The target is a HIT domain-containing protein from unclassified Thermoplasmatales.

Target sequence: MDPQCSICNGNADDEFKRVEVWKNMLWRITISTYRMVEGFCYLEPVRHIPSITDLDGEEANEFGAILARTSSALKTVMHAKLVYIYIFGDHIPHLHVHLAPHKDGDIYTNDVIRHDAKMDESVYSRDRIKPLIEELRRAIHE

Starting antibody Fv, numbered sequentially along each chain: VH: EVQLVESGGGLVQPGGSLRLSCAASGYTFSNYEINWVRQAPGKGLEWMGWIDTYSGKAIYADSVKGRFTFSLDTSKSTAYLQMNSLRAEDTAVYYCARDNGVRGIDYWGQGTLVTVSS VL: DIQMTQSPSSLSASVGDRVTITCKASQNVSQWLAWYQQKPGKAPKALIYSASYLRSGVPYRFSGSGSGTDFTLTISSLQPEDFATYYCQQDTIYSGTFGQGTKVEIK

In silico complex, binder last:
Amino acid sequence: MDPQCSICNGNADDEFKRVEVWKNMLWRITISTYRMVEGFCYLEPVRHIPSITDLDGEEANEFGAILARTSSALKTVMHAKLVYIYIFGDHIPHLHVHLAPHKDGDIYTNDVIRHDAKMDESVYSRDRIKPLIEELRRAIHE
Amino acid sequence: EVQLVESGGGLVQPGGSLRLSCAASGYTFSNYEINWVRQAPGKGLEWMGWIDTYSGKAIYADSVKGRFTFSLDTSKSTAYLQMNSLRAEDTAVYYCARDNGVRGIDYWGQGTLVTVSS
Amino acid sequence: DIQMTQSPSSLSASVGDRVTITCKASQNVSQWLAWYQQKPGKAPKALIYSASYLRSGVPYRFSGSGSGTDFTLTISSLQPEDFATYYCQQDTIYSGTFGQGTKVEIK
């Protein structure tokens, strides 16, 4: 735990409008509540691991299984064609894996991943986001 | 640092009007709804409604519908509560509170007292 | 509007006690319930969202449970700073009503 790290101390959830959907002793999953990126999730170790190149220990041992289960649940819940998985890390030195559902006709996912899209609005949809979170929390639970 | 500061409270006669301000800072104002919540002296919290700071759409509790109006000045990151036809039972501390959608209300202002008395 | 009823309306407890507060909704509110703490003369402070998810900076002795209509806030080992009034709030799609509050006092 690093008290200066916004992911470790939980402040990142407020800053990036993230809602926790699952956690164990090693890994944590949150979902973005931005409308334009519906279903975008983050998978992060609970321990302060700065980068994918620093991943070790029990976190490394479980990473593949948790990633597979998370991406499978997300694909099902979002009725997605694919789930893109990517890692950046130069702004927050705490490993965070992005999971982005991709559907036919979705023109935003590639633009968001490439940082081409302007994400200048954050209209909450109470009608859409709360039911989605309910379904995802249920689907990820074993 | 997220801050919400209410102002404009004071003493007003029954039947009068008053406008409260809620100045927000430390975050992108249009990304979060604003709730209005009041608390009569010695009583519990009463939700009055909320306003979508992006669209300006407002939802009112039945107790204030028709007498109170929520509005915004987005250039000043400020929400307003216009209170009309005030009654003694409207005497309360009035809070504005930031709504983080699914995460609920995450930050509250300090409150401003409105006293409705002859 | 959805009615929220808290029990008890007040309680007395000693430091170290386990405290349980319940909240009942007049309609199914799913998991969309929050808990707040308020000390005299202060604005409320958020404790829990989505019935059971602890807010950042809130001590782990606080926990929430329940769904549908019946919800519980638990303080596992009461501390001196926990003497306050606690409110539940339903946070469904179109409304935000509060319970009447539960005052937790020192015995």

All structures and binding outcomes here are computed predictions, not laboratory measurements.

The first candidate combines heavy-chain E33N and D99Y with light-chain Y53S and I93M. Predicted affinity falls sharply, and no reliable pose emerges. In the starting design, heavy-chain E33 and D99 form salt bridges with target R126, while light-chain Y53 contacts target E20 and R137, and I93 lies against target R126 and D127. Removing these acids from around an arginine is a plausible cause. The starting design remains the baseline.

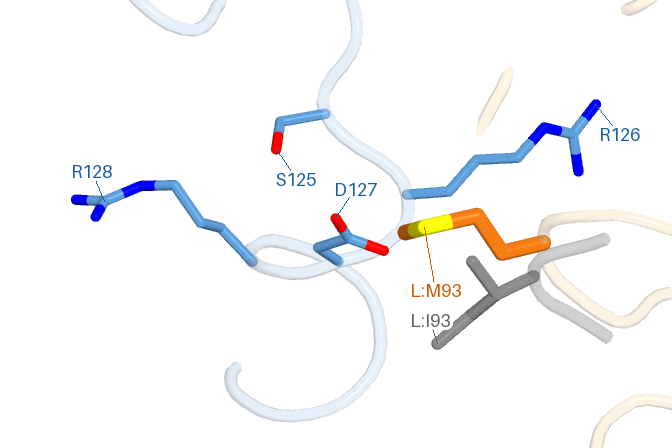
Light-chain I93M laid onto the baseline pose near target R126 and D127, with the old side chain gray, the new one orange and target residues blue. These views use one predicted model apiece and draw its polar contacts as dashes; the description keeps to bonds found in a majority of the models.

Heavy-chain N31R and R103D with light-chain I93G make a far poorer predicted binder, again without a dependable pose, and are dropped. Heavy-chain R103 pairs with target D13 and D14, so an aspartate there would likely turn attraction into repulsion. The other edits put a positive charge near target K17 and remove a side chain that touches target R126 and D127.

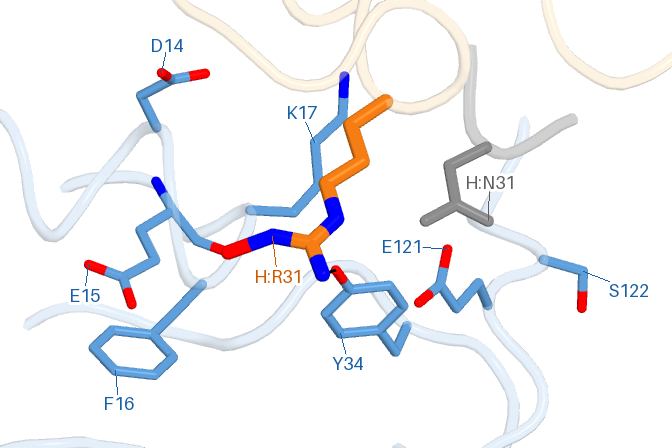
Heavy-chain N31R near target K17, Y34 and E121.

Heavy-chain Y32D and G101Q with light-chain Q31E are predicted to boost binding. Heavy-chain D32 forms a salt bridge with target K17, which the tyrosine only rested against, and light-chain E31 turns a hydrogen bond to target R137 into a salt bridge. Heavy-chain Q101 reaches target S125 and R126, where glycine had no side chain to offer. Better charge matching and a fuller interface may both contribute. This becomes the baseline.

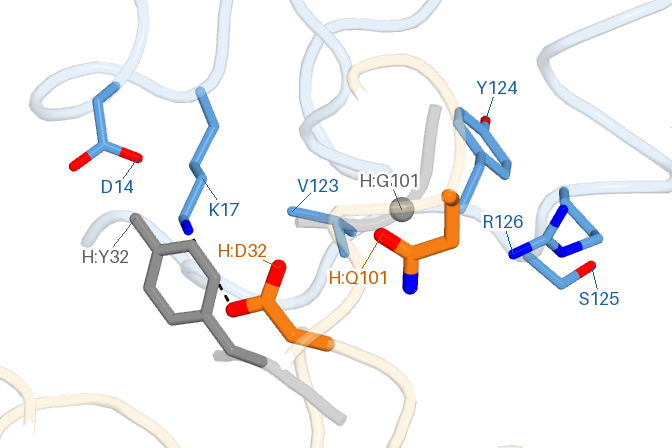
Heavy-chain G101Q and Y32D with target K17, S125 and R126.

The next candidate carries heavy-chain D32T, Y54R and D106T with light-chain S56N. It is predicted to destabilize the complex and is set aside. Heavy-chain T32 gives up the salt bridge to target K17, R54 trades packing on target R35 and S122 for a hydrogen bond to the S122 backbone, and Q101 leaves target S125 and R126. Light-chain N56 keeps target N11 but loses G10. These losses seem to outweigh removing heavy-chain D106's charge from beside target D14.

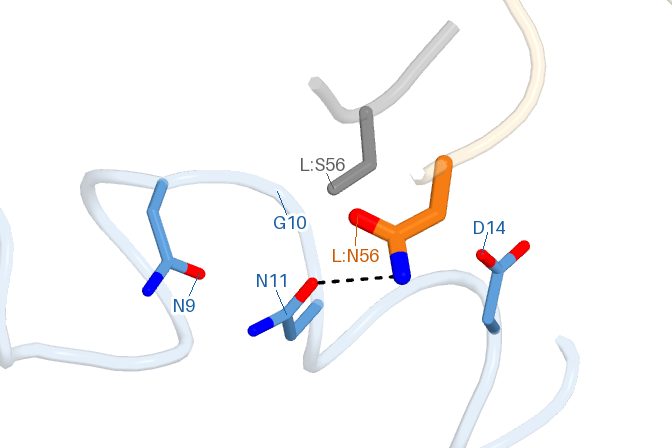
Light-chain S56N near target G10 and N11.

With heavy-chain Y54D, D99E and V102A plus light-chain I93A, predicted affinity rises. Heavy-chain E99 preserves the salt bridge to target R126, and light-chain A93 gains a hydrogen bond to R126 through its own backbone. Heavy-chain A102 keeps target I129 but releases V19 and I133, while D54 makes no lasting contact. Elsewhere, heavy-chain N100 bonds to target T33 and light-chain Y53 to target E20. The smaller side chains may let the loops settle differently. All four edits join the baseline.

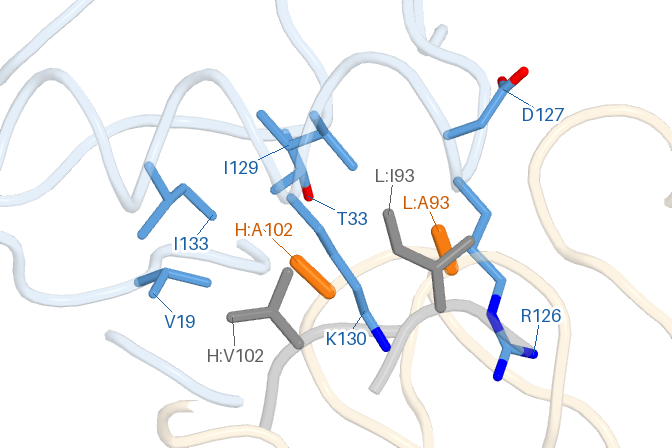
Heavy-chain V102A and light-chain I93A with target V19, R126, D127 and I129.

Heavy-chain Q101Y and R103S with light-chain Y49M and S56A are predicted to diminish binding, so the baseline stands. Serine at heavy-chain 103 loses arginine's salt bridge to target D14 and its hydrogen bonds to the backbone of target D13 and R18. Heavy-chain Y101 still lies along target Y124 to R126 but no longer bonds to the Y124 backbone. Light-chain A56 lacks the hydroxyl that engaged target N11 and D14, while Y49 had little contact to lose. The missing polar contacts are the likely cost.

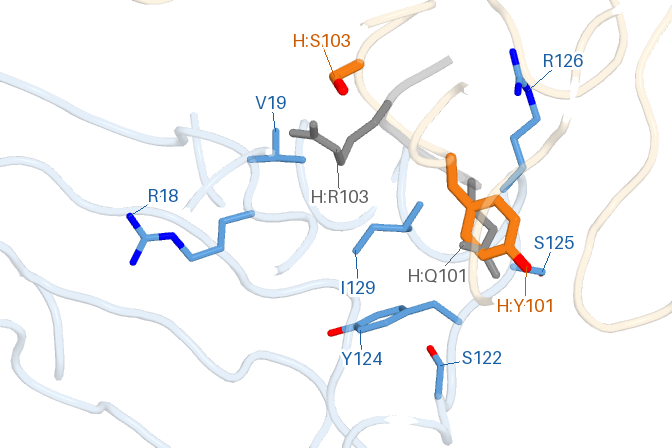
Heavy-chain Q101Y and R103S with target R18, V19, Y124 and R126.

Heavy-chain R98Y and A102D with light-chain Y94D make predicted affinity fall steeply, leaving no trustworthy pose, and are not kept. Judging from the baseline, heavy-chain D102 would press a charge against hydrophobic target I129, and light-chain D94 would face the like charge of target D127. Any relief from removing heavy-chain R98 near target K17 appears insufficient.

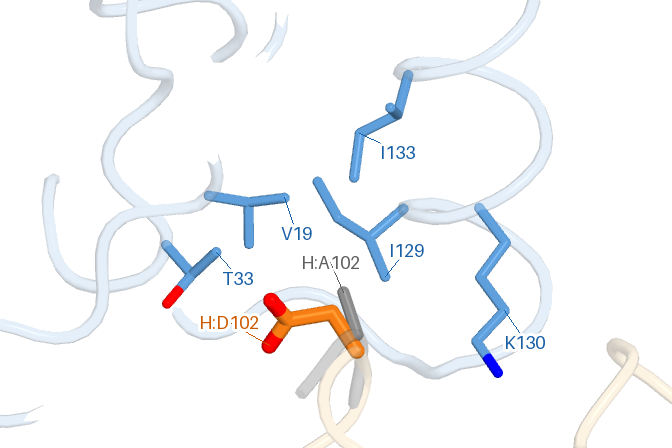
Heavy-chain A102D near target V19, I129 and I133.

Heavy-chain N31R, D32Y and Q101G, the latter two restoring starting residues, give a poorer predicted binder that is discarded. Heavy-chain R31 gains salt bridges to target D120 and E121. However, Y32 rests on target K17 and loses the hydrogen bond that D32 makes to target Y34 in this baseline, and G101 only grazes the stretch around target R126. New salt bridges apparently do not compensate.

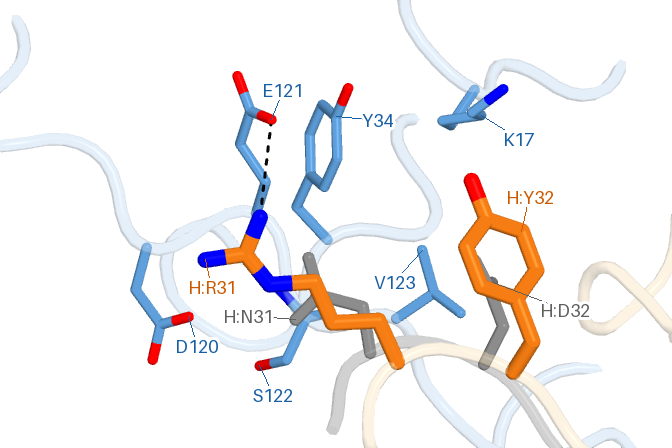
Heavy-chain N31R and D32Y with target K17, Y34, D120 and E121.

Pairing heavy-chain N100T with light-chain S30D is predicted to destabilize the complex severely. Heavy-chain T100 touches target K17 instead of bonding to target T33, and light-chain D30 sets an acid against target E134. Heavy-chain E33 and Q101 also stop packing against target R126. Either edit could be responsible, and neither is carried forward.

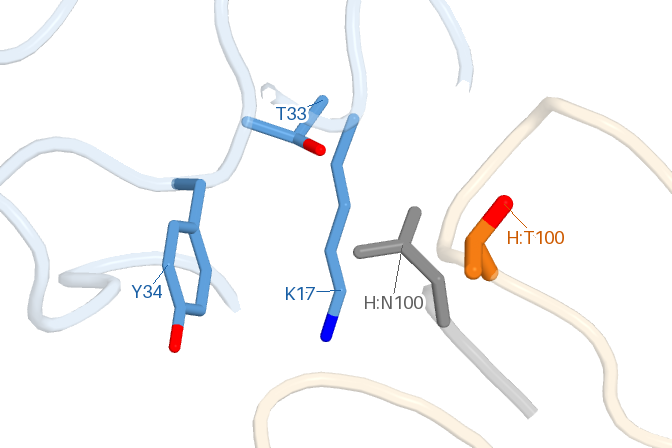
Heavy-chain N100T near target K17, T33 and Y34.

Heavy-chain D32L with light-chain E31V, S56I and D91Y is predicted to diminish binding greatly, with no credible pose, and the baseline is unchanged. Each edit replaces a small polar or acidic side chain with a more hydrophobic one. That would forfeit the light-chain salt bridges to target R137 and K130, along with side-chain hydrogen bonds to target Y34, N11 and D14.

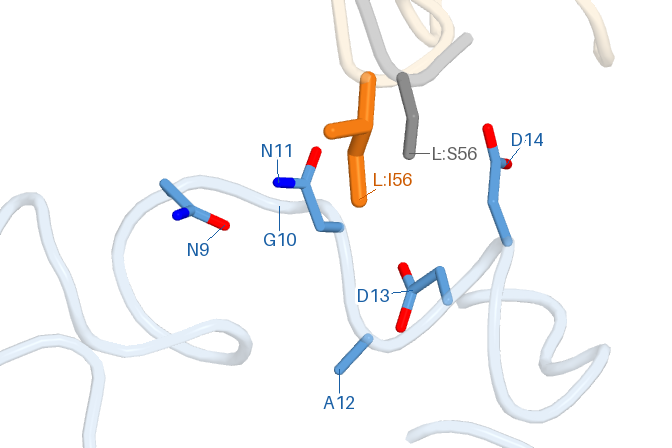
Light-chain S56I laid onto the baseline pose near target N11 and D14.

For heavy-chain E33N with light-chain Y53R and A93G, predicted affinity falls, and the edits are dropped. Light-chain R53 forms a salt bridge with target E20 but also approaches target R137, which may offset the gain. Heavy-chain N33 and light-chain G93 merely brush target R126, where their predecessors made definite contact.

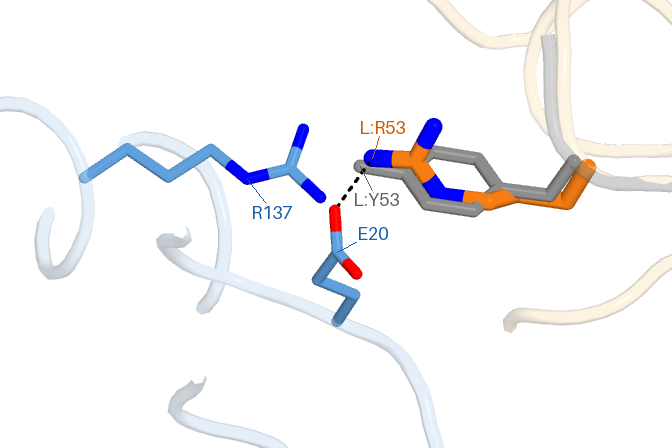
Light-chain Y53R with target E20 and R137.

Light-chain R55V and T92E yield a poorer predicted binder and are not adopted. R55 had only slight contact with target D14, and valine has nothing steady. The backbone of light-chain E92 loses its hydrogen bond to target R126, as does that of light-chain S95, and the new acid scarcely reaches target K130. A shift in this loop could explain the result.

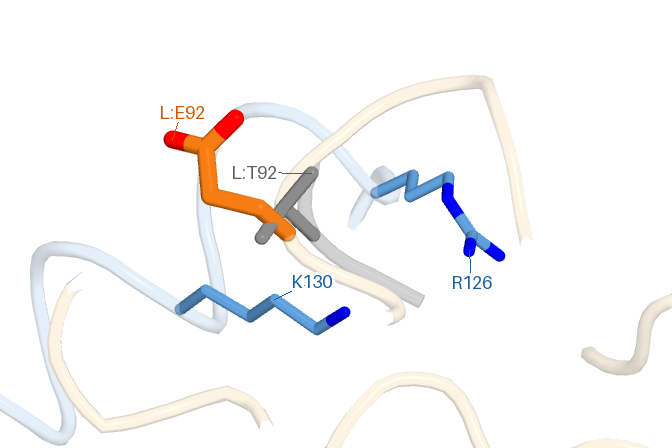
Light-chain T92E near target R126 and K130.

Heavy-chain N31Q with light-chain R55K is predicted to stabilize the complex and becomes the baseline. Heavy-chain Q31 bonds to the backbone of target E121 and touches V123, replacing contacts that included target Y34, D120 and S122. Light-chain K55 stays positive and only marginally contacts target D14. The contacts do not clearly explain the gain.

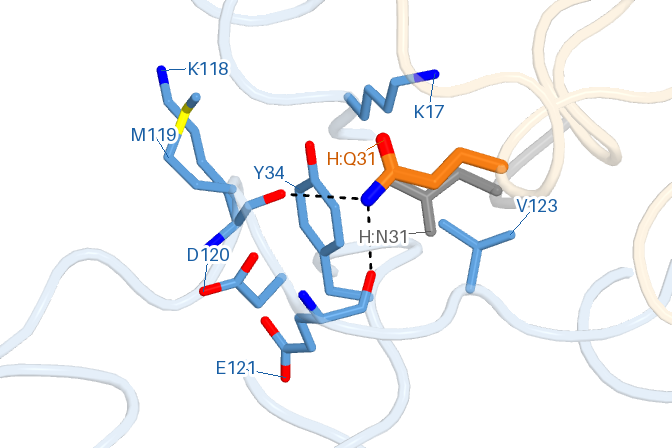
Heavy-chain N31Q near target Y34, E121 and V123.

Heavy-chain A102V with light-chain S56F and D91N is predicted to diminish binding, so the baseline holds. Heavy-chain V102 regains target V19 and I133. Light-chain N91, however, loses the salt bridge to target K130 and the backbone's hydrogen bond to target R126, and F56 exchanges hydrogen bonds to target N11 and D14 for contact with N9. Added hydrophobic contact does not seem to repay these polar losses.

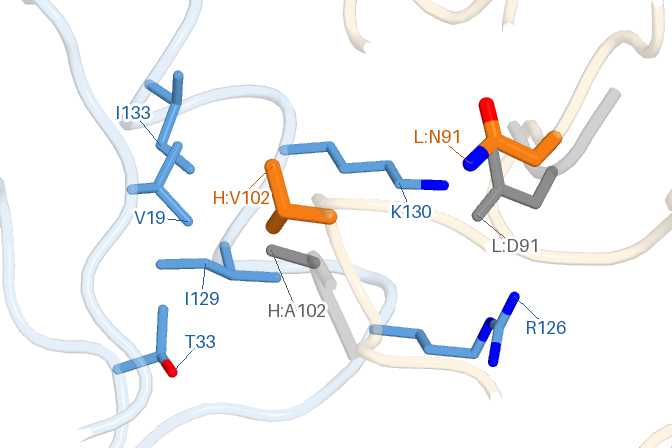
Heavy-chain A102V and light-chain D91N with target V19, R126, K130 and I133.

The best design carries heavy-chain N31Q, Y32D, Y54D, D99E, G101Q and V102A with light-chain Q31E, R55K and I93A. It is a far better predicted binder than the start, with moderate confidence in its modelled interface.

Final sequence: VH: EVQLVESGGGLVQPGGSLRLSCAASGYTFSQDEINWVRQAPGKGLEWMGWIDTDSGKAIYADSVKGRFTFSLDTSKSTAYLQMNSLRAEDTAVYYCARENQARGIDYWGQGTLVTVSS VL: DIQMTQSPSSLSASVGDRVTITCKASQNVSEWLAWYQQKPGKAPKALIYSASYLKSGVPYRFSGSGSGTDFTLTISSLQPEDFATYYCQQDTAYSGTFGQGTKVEIK

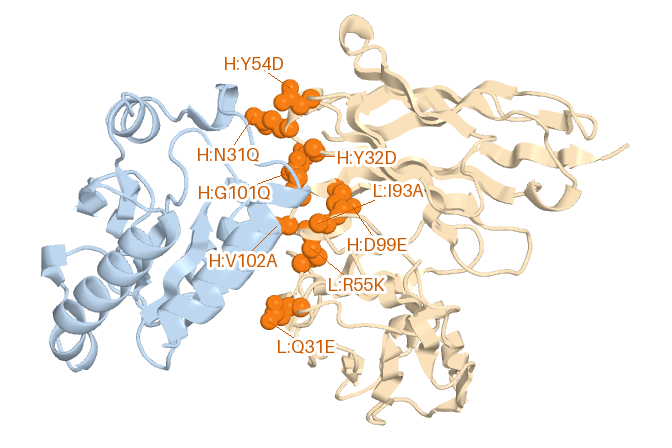
The final complex, with the target pale blue, the binder pale orange and side chains that differ from the start shown as orange spheres.

The predictions favor acids facing the target's basic residues: heavy-chain E33 and E99 at R126, heavy-chain D32 at K17, light-chain D91 at K130 and light-chain E31 at R137. Target R126 is the hub, also held by heavy-chain Q101 and the backbone of light-chain 91 to 93 and 95. Around target D14, they favor arginine at heavy-chain 103 and serine at light-chain 56. Alanine suffices at heavy-chain 102 and light-chain 93, while light-chain W32, never edited, covers target K130, I133 and E134.

They disfavor acids beside target D14, D127, E134 or hydrophobic I129, and trading polar contacts for hydrophobic bulk. Because every candidate combines edits, these preferences are inferences from groups of changes.